Designing a nanobody against Q6MZZ7

The target is UniProt protein Q6MZZ7, or possibly one domain of it: TFKDETFPAADSSIGQKLLQEKRLSNVIWKRPQDLPGGPPHFILDDISRFDIQQGGAADCWFLAALGSLTQNPQYRQKILMVQSFSHQYAGIFRFRFWQCGQWVEVVIDDRLPVQGDKCLFVRPRHQNQEFWPCLLEKAYAKLLGSYSDLHYGFLEDALVDLTGGVITNIHLHSSPVDLVKAVKTATKAGSLITCATPSGPTDTAQAMENGLVSLHAYTVTGAEQIQYRRGWEEIISLWNPWGWGEAEWRGRWSDGSQEWEETCDPRKSQLHKKREDGEFWMSCQDFQQKFIAMFICSEI

The starting nanobody, numbered sequentially rather than by an antibody scheme: QVQLVESGGGLVQPGGSLRLSCAASGFTFSDYRSYTLGWFRQAPGQGLEAVAAISGSGGRTYYADSVKGRFTISRDNSKNTLYLQMNSLRAEDTAVYYCAAHPGYGSYYTEFYDYWGQGTLVTVSS

This is the structural model for those sequences.
């Protein structure tokens, strides 16, 4: 099976920042076949943002962009290509990124850094069976130099690197914006939409009492007007690339909130119960207060 | 209230070097070490141009193409100070240089920088 000499299964590929910060020693690298959970798949069934679960790198800026990308078939096919662990498998995978005005191919071997039997970084979903997100993160780490180079990157870079598109940026505290219209228009156009919370009380991302994560990027997944009491309220849906529920919004329109019980909107069951894997609704008013930035990346 | 004060500007010959500093103070509700910091410049008759930016926690940097390899951005979080080391200076680097801070996750677009210094003039001339 292929062994990549330019991004080897070694500490140099992780980088000193993460080795020191996480106090890692004796990191083992394994191919997906050598992990528990049965035969590995590149893609199992459909591609979904819920296949992504952030691990030990602080790369939410990349994973949030990736979460949005999963809704665009042309970009995800361009990036992921047709690959498998079975047909002509040789332990080699390839991905495309937009660099300096052109699509470039990044080739990796499929050895992933693990601690015990768990991936250190993005983790496979569906009981260790689906690996496209782990391998794509490794390819992006190779492009940037190491997994340490994924640590707290620039939000714009991931969007451009995945699409070659043009960014519209919105400062949520200083710009009037019709969020529902903007998100619906961008979604219909196939644009990627991400957003970010401001700095919190420490120098790293942290879950806050309200359930949001400070210094963190999210995918914007939808926006709606919803019937509420004697009027209408605007709500926005977000996905946290951490991929699980302890860091979900706890305020108005959150899962289990009184607002969902009180609404008579006929779309209630469609909107409220999509997934419980880091996706949630909040009012657009709360969104504009709690988030600082939104990015829309559109095709040229 | 967050305040940013630049220093280190002046007159320098082409090919010379200069180091700008930006002292920051006044943080009350969030950790300055997580802010994204940047240097911007404005030449006479021109708009603002992003020169360089540095993230808080990761130390990742951005440089405009016109300055790559010549300028180095760095920060000292123990002194709440941002630096720009400018080497191999050219006449076209003449501008007022501004320090700016974004209280959030990495971006180098000017629209996200809420806090700005008053600027320091750099003149590159024979």
């Amino acid at each position: 099976t292929f062994k990549d000499e330019t991004f080897p299964a070694a500490d140099s590929s992780i980088g000193q920042k993460l080795l020191q910060e996480k106090r890692l020693s004796n990191v083992i690298w394994k191919r997906p076949q050598d992990l528990p959970g049965g035969p590995p798949h590149f893609i199992l069934d459909d591609i979904s943002r819920f296949d992504i679960q952030q691990g030990g790198a602080a790369d939410c800026w990349f994973l949030a962009a990736l979460g949005s990308l999963t809704q665009n078939p042309q970009y995800r096919q361009k990036i992921l290509m047709v690959q498998s662990f079975s047909h002509q498998y040789a332990g080699i995978f390839r991905f495309r990124f937009w660099q300096c005005g052109q699509w470039v191919e990044v080739v990796i071997d499929d050895r992933l850094p693990v601690q015990g039997d768990k991936c250190l970084f993005v983790r496979p979903r569906h009981q260790n069976q689906e690996f496209w997100p782990c391998l794509l993160e490794k390819a992006y780490a190779k492009l940037l130099g190491s997994y340490s180079d994924l640590h707290y990157g620039f939000l714009e870079d991931a969007l451009v690197d995945l699409t070659g598109g043009v960014i519209t940026n919105i400062h949520l505290h200083s710009s009037p914006v019709d969020l529902v219209k903007a998100v619906k228009t961008a979604t219909k156009a196939g644009s990627l939409i991400t957003c970010a919370t401001p700095s919190g009380p420490t120098d790293t991302a942290q879950a806050m009492e309200n359930g949001l994560v400070s210094l963190h990027a999210y995918t914007v997944t939808g926006a709606e007007q919803i019937q509420y009491r004697r009027g209408w309220e605007e709500i926005i849906s977000l996905w946290n690339p951490w991929g699980w529920g302890e860091a979900e919004w706890r305020g108005r329109w959150s899962d289990g909130s009184q607002e969902w019980e009180e609404t008579c909107d006929p779309r209630k069951s469609q909107l409220h119960k999509k997934r419980e894997d880091g996706e949630f609704w909040m009012s657009c008013q709360d969104f504009q207060q709690k988030f600082i930035a939104m990015f829309i990346c559109s095709e040229i | 209230q967050v305040q940013l004060v630049e220093s280190g500007g002046g007159l320098v010959q082409p090919g010379g070097s200069l180091r700008l500093s930006c002292a920051a103070s006044g943080f009350t509700f969030s950790d300055y070490r997580s802010y994204t910091l940047g240097w911007f410049r404005q030449a006479p008759g021109q708009g603002l141009e992003a020169v360089a930016a540095i993230s808080g926690s990761g130390g990742r940097t951005y440089y405009a193409d016109s300055v790559k390899g010549r300028f180095t951005i760095s920060r000292d979080n123990s002194k709440n100070t941002l630096y720009l080391q400018m080497n191999s200076l050219r006449a076209e680097d003449t501008a007022v240089y501004y320090c700016a801070a974004h209280p959030g996750y990495g971006s180098y677009y000017t629209e996200f920088y809420d806090y700005w210094g008053q600027g320091t003039l750099v003149t590159v001339s024979s």

All structures and effects on binding described here are computed, not measured.

Round 1. The replacement S57->A removes a hydroxyl from a binder CDR2 residue that rests against target Y152. The design ranks about level with the start, which is retained. Alanine keeps the contact, suggesting that the hydroxyl contributes little.

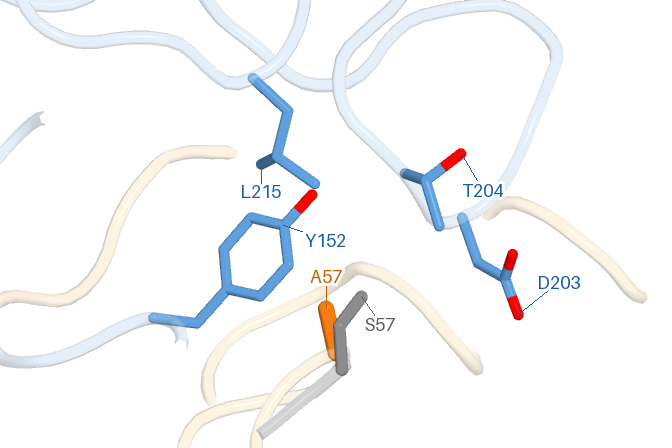
S57->A near target Y152 and D203, with the old side chain gray, the new one orange and target residues blue. These views use one predicted model apiece and draw its polar contacts as dashes; the text goes by what most predictions agree on, which may be fewer bonds.

Round 2. G56->H/S107->T changes a CDR2 glycine with no steady target contact and a CDR3 serine hydrogen-bonded to target E156. The calculation has no clear preference, so neither is kept. H56 lies against target Y152, D203 and L215 and bonds to the D203 backbone, while T107 preserves the E156 bond. Contacts lost by binder S30 and D31 may offset the gains.

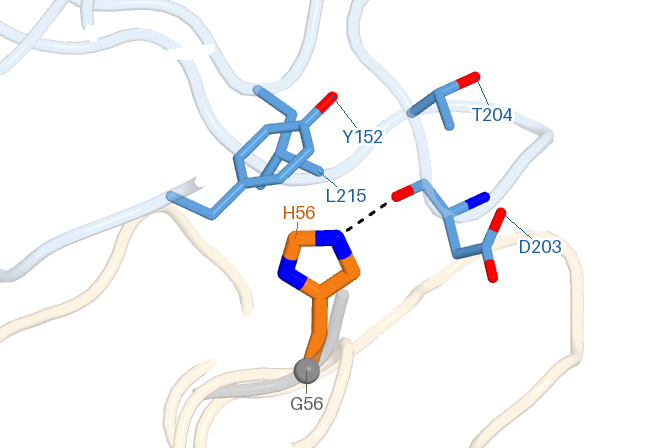
G56->H beside target Y152, D203 and L215.

Round 3. In D31->T/F112->L, the CDR1 aspartate touches target T202 and D203 and bonds to the G200 and D203 backbones. The CDR3 phenylalanine covers target strand residues N169, I170, H171, A293 and F295. The ranking hardly moves, and the start stays. T31 loses both hydrogen bonds and L112 loses only I170, so neither those bonds nor the aromatic ring seems essential.

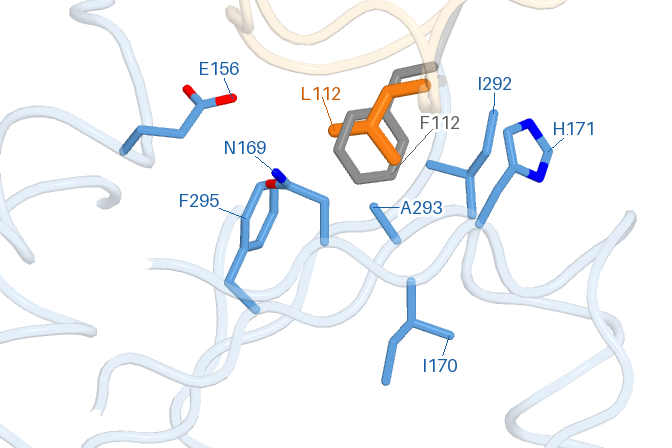
F112->L near target N169, H171, A293 and F295.

Round 4. F29->S/D31->T/F112->L repeats that pair and also changes binder F29, which has no lasting target contact. This design probably ranks lower than the start and is dropped. S29 makes no steady contact either, and T31 now only grazes target P201. Comparison with round 3 suggests that the large F29 side chain supports the shape of CDR1.

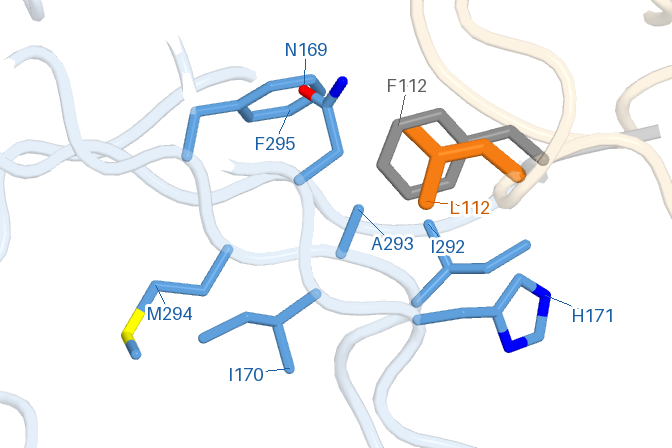
F112->L with target I170, H171 and F295.

Round 5. D31->T/L37->M/F112->L combines the same pair with a change at binder L37, another residue without a steady target partner. The calculation disfavors it, and the start remains. M37 gains no partner, while binder S34 loses target D203 and L215. Since only M37 differs from round 3, the longer, unbranched chain may disturb the packing that positions CDR1.

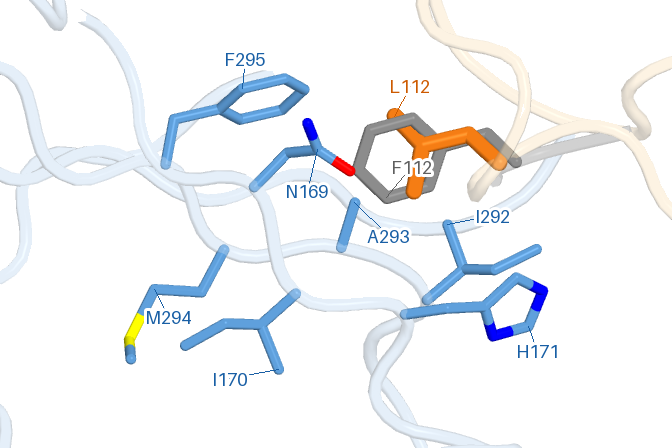
F112->L with target H171, A293 and F295.

Round 6. S34->T/G56->H/S107->T revisits round 2 and also replaces binder S34, which bonds to target S199 and touches D203 and L215. The design ranks higher and becomes the best design so far, carrying all three forward. T34 bonds to S199 through both side chain and backbone and lies against T202 and D203, while H56 and T107 repeat their earlier contacts. T34 therefore makes the difference in this combination, perhaps because its branched side chain steadies CDR1 while retaining a hydroxyl.

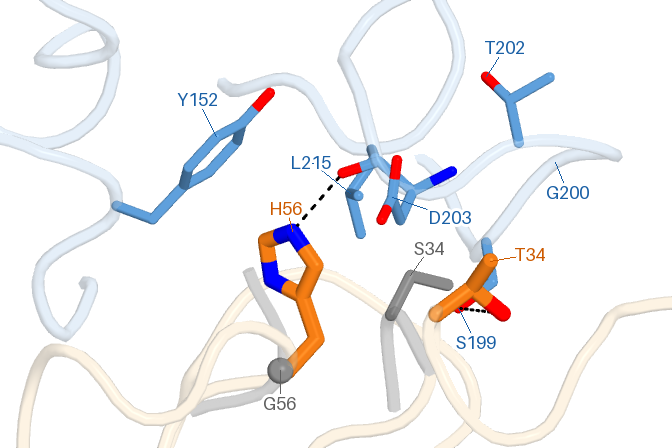
S34->T/G56->H among target Y152, S199, T202 and D203.

Round 7. F29->Q puts a polar amide at a binder position that still has no steady target contact. It is probably disfavored relative to the round 6 design and is set aside. Glutamine finds no partner either. As with serine, the likely cost is lost hydrophobic support within the binder.

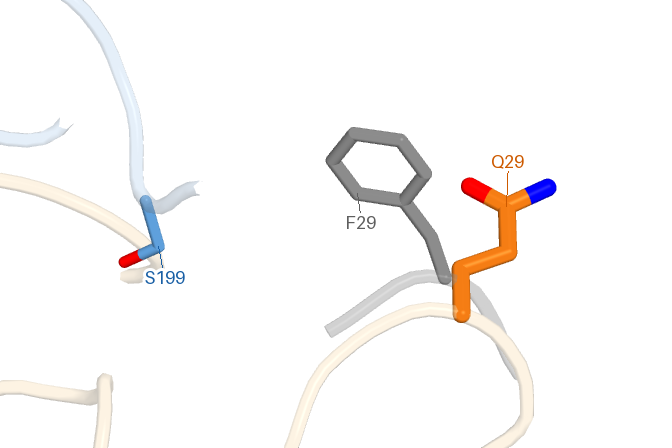
F29->Q with target S199.

Round 8. S30->Y replaces a CDR1 serine that now bonds to the backbone of target G200. The ranking is essentially unchanged, and serine stays. Tyrosine only brushes target S199, so the position appears to tolerate bulk without profiting from it here.

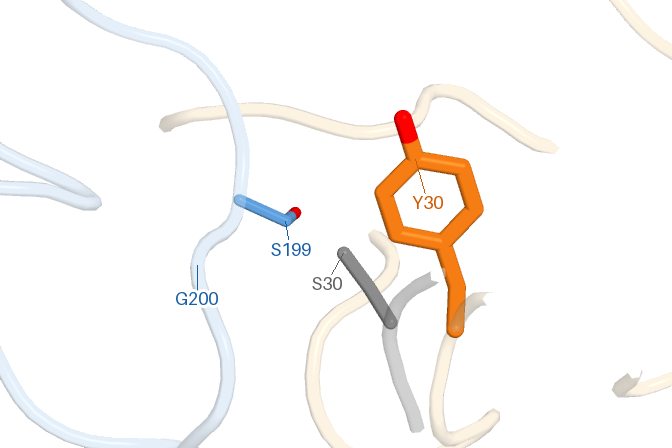
S30->Y near target S199 and G200.

Round 9. S57->Q lengthens a binder residue that now just reaches target K17. The result is a near tie, and it is not adopted. Glutamine bonds to K17 and the target D203 backbone and touches Y152. The cost of ordering a flexible side chain and stripping its water may cancel these gains.

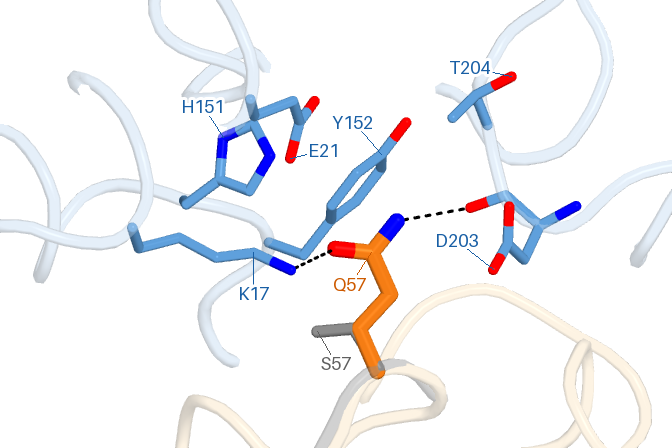
S57->Q among target K17, Y152 and D203.

Round 10. S30->Y/E111->D replaces the serine bonded to target G200 and shortens a CDR3 glutamate that skims target N169 and H171. The pair is neither favored nor disfavored, leaving the round 6 design in place. Y30 lies against target S199 and G200 and bonds to the S199 backbone, and D111 bonds to N169. Binder P103 and Y105 each lose a hydrogen bond, possibly balancing the additions.

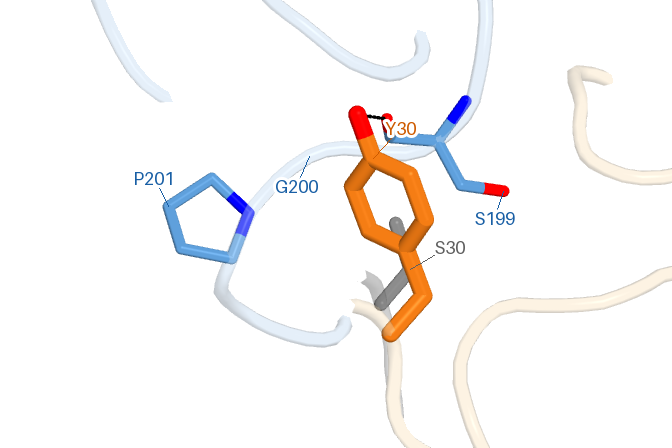
S30->Y beside target S199, G200 and P201.

Round 11. S30->Y/S55->T pairs the same CDR1 replacement with one at binder S55, which lightly touches target Y152 and F154. This ranks slightly higher, and both enter the best design so far. Y30 makes its round 10 contacts, and T55 settles against target G153 and F154. Because Y30 alone is neutral, threonine's added methyl plausibly supplies the gain by fitting against this loop, though it may need Y30 alongside it.

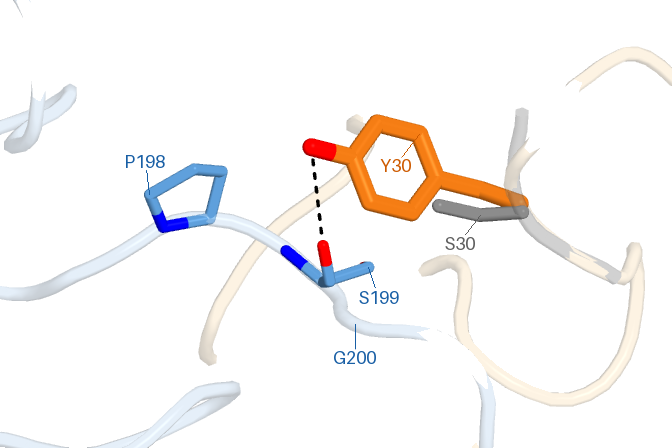
S30->Y beside target P198, S199 and G200.

Round 12. E111->D/F112->M changes the glutamate near target N169 and H171 and the phenylalanine covering the target strands. It ranks on a par with the round 11 design, which stays. D111 again bonds to N169, and M112 keeps all of phenylalanine's partners. The added bond brings no evident benefit, and the contacts do not clearly say why.

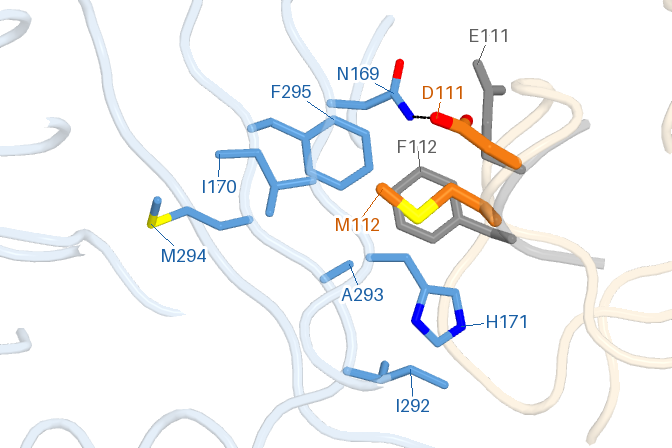
E111->D/F112->M near target N169, H171 and F295.

Round 13. F112->M now comes alone, replacing the ring over target N169, I170, H171, A293 and F295. The calculation is indifferent, so F112 remains. Methionine touches the same residues, suggesting, as leucine does, that a nonaromatic chain can cover this surface adequately.

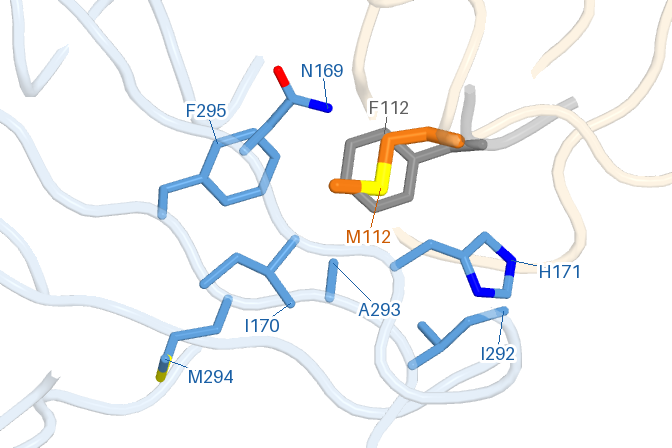
F112->M near target N169, I170, H171 and A293.

Round 14. F112->Q exchanges that ring, on the same target strands, for an amide. The calculation slightly favors it, and it is kept. Q112 still lies against target H171, A293 and F295 and adds hydrogen bonds to N169 and the I170 backbone; binder E111 also bonds to N169. Glutamine probably suits this partly polar surface because it covers it while satisfying groups that phenylalanine, leucine and methionine can only touch.

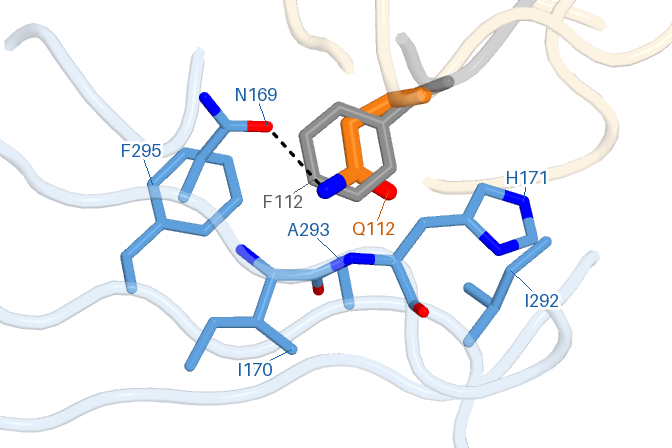
F112->Q among target N169, I170, H171 and F295.

The best design overall carries S30->Y/S34->T/S55->T/G56->H/S107->T/F112->Q and ranks far higher than the start, with a confidently predicted interface: QVQLVESGGGLVQPGGSLRLSCAASGFTFYDYRTYTLGWFRQAPGQGLEAVAAITHSGGRTYYADSVKGRFTISRDNSKNTLYLQMNSLRAEDTAVYYCAAHPGYGTYYTEQYDYWGQGTLVTVSS

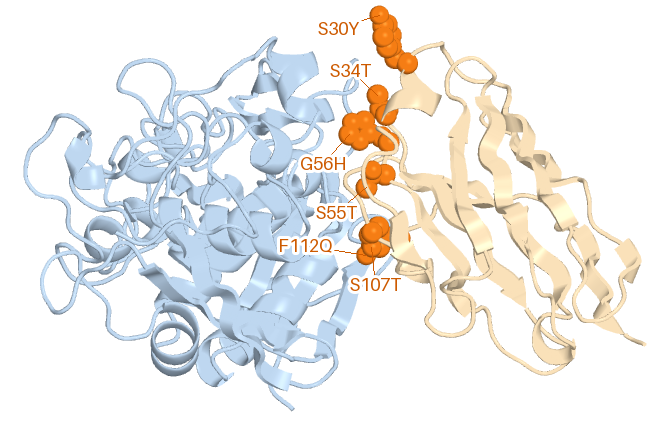
The final complex, with the target pale blue, the binder pale orange and side chains that differ from the start as orange spheres.

The predictions favor a binder whose CDR3 carries much of the interface through aromatic and hydrogen-bonding groups. Binder Y105 sits among target C60, W61, Y152, L155, L215 and H216, while T107, Y108 and Y109 gather around target E156. In CDR2, R60 forms a salt bridge with target D157. These tyrosines and the arginine are never replaced, so their importance is inferred from contacts alone.

Around that core, the calculation favors small branched side chains: threonine at binder position 34 against target S199, and slightly at 55 against target F154. H56, T107 and Y30 accompany these gains without showing a benefit of their own. Position 112 accepts several hydrophobic chains but slightly prefers glutamine, which can both cover the strands and bond to them. Extra hydrogen bonds at 57 or 111 do not by themselves appear to improve predicted binding. The predictions argue against methionine at 37 and probably against polar residues at 29, positions that seem to support CDR1 without touching the target.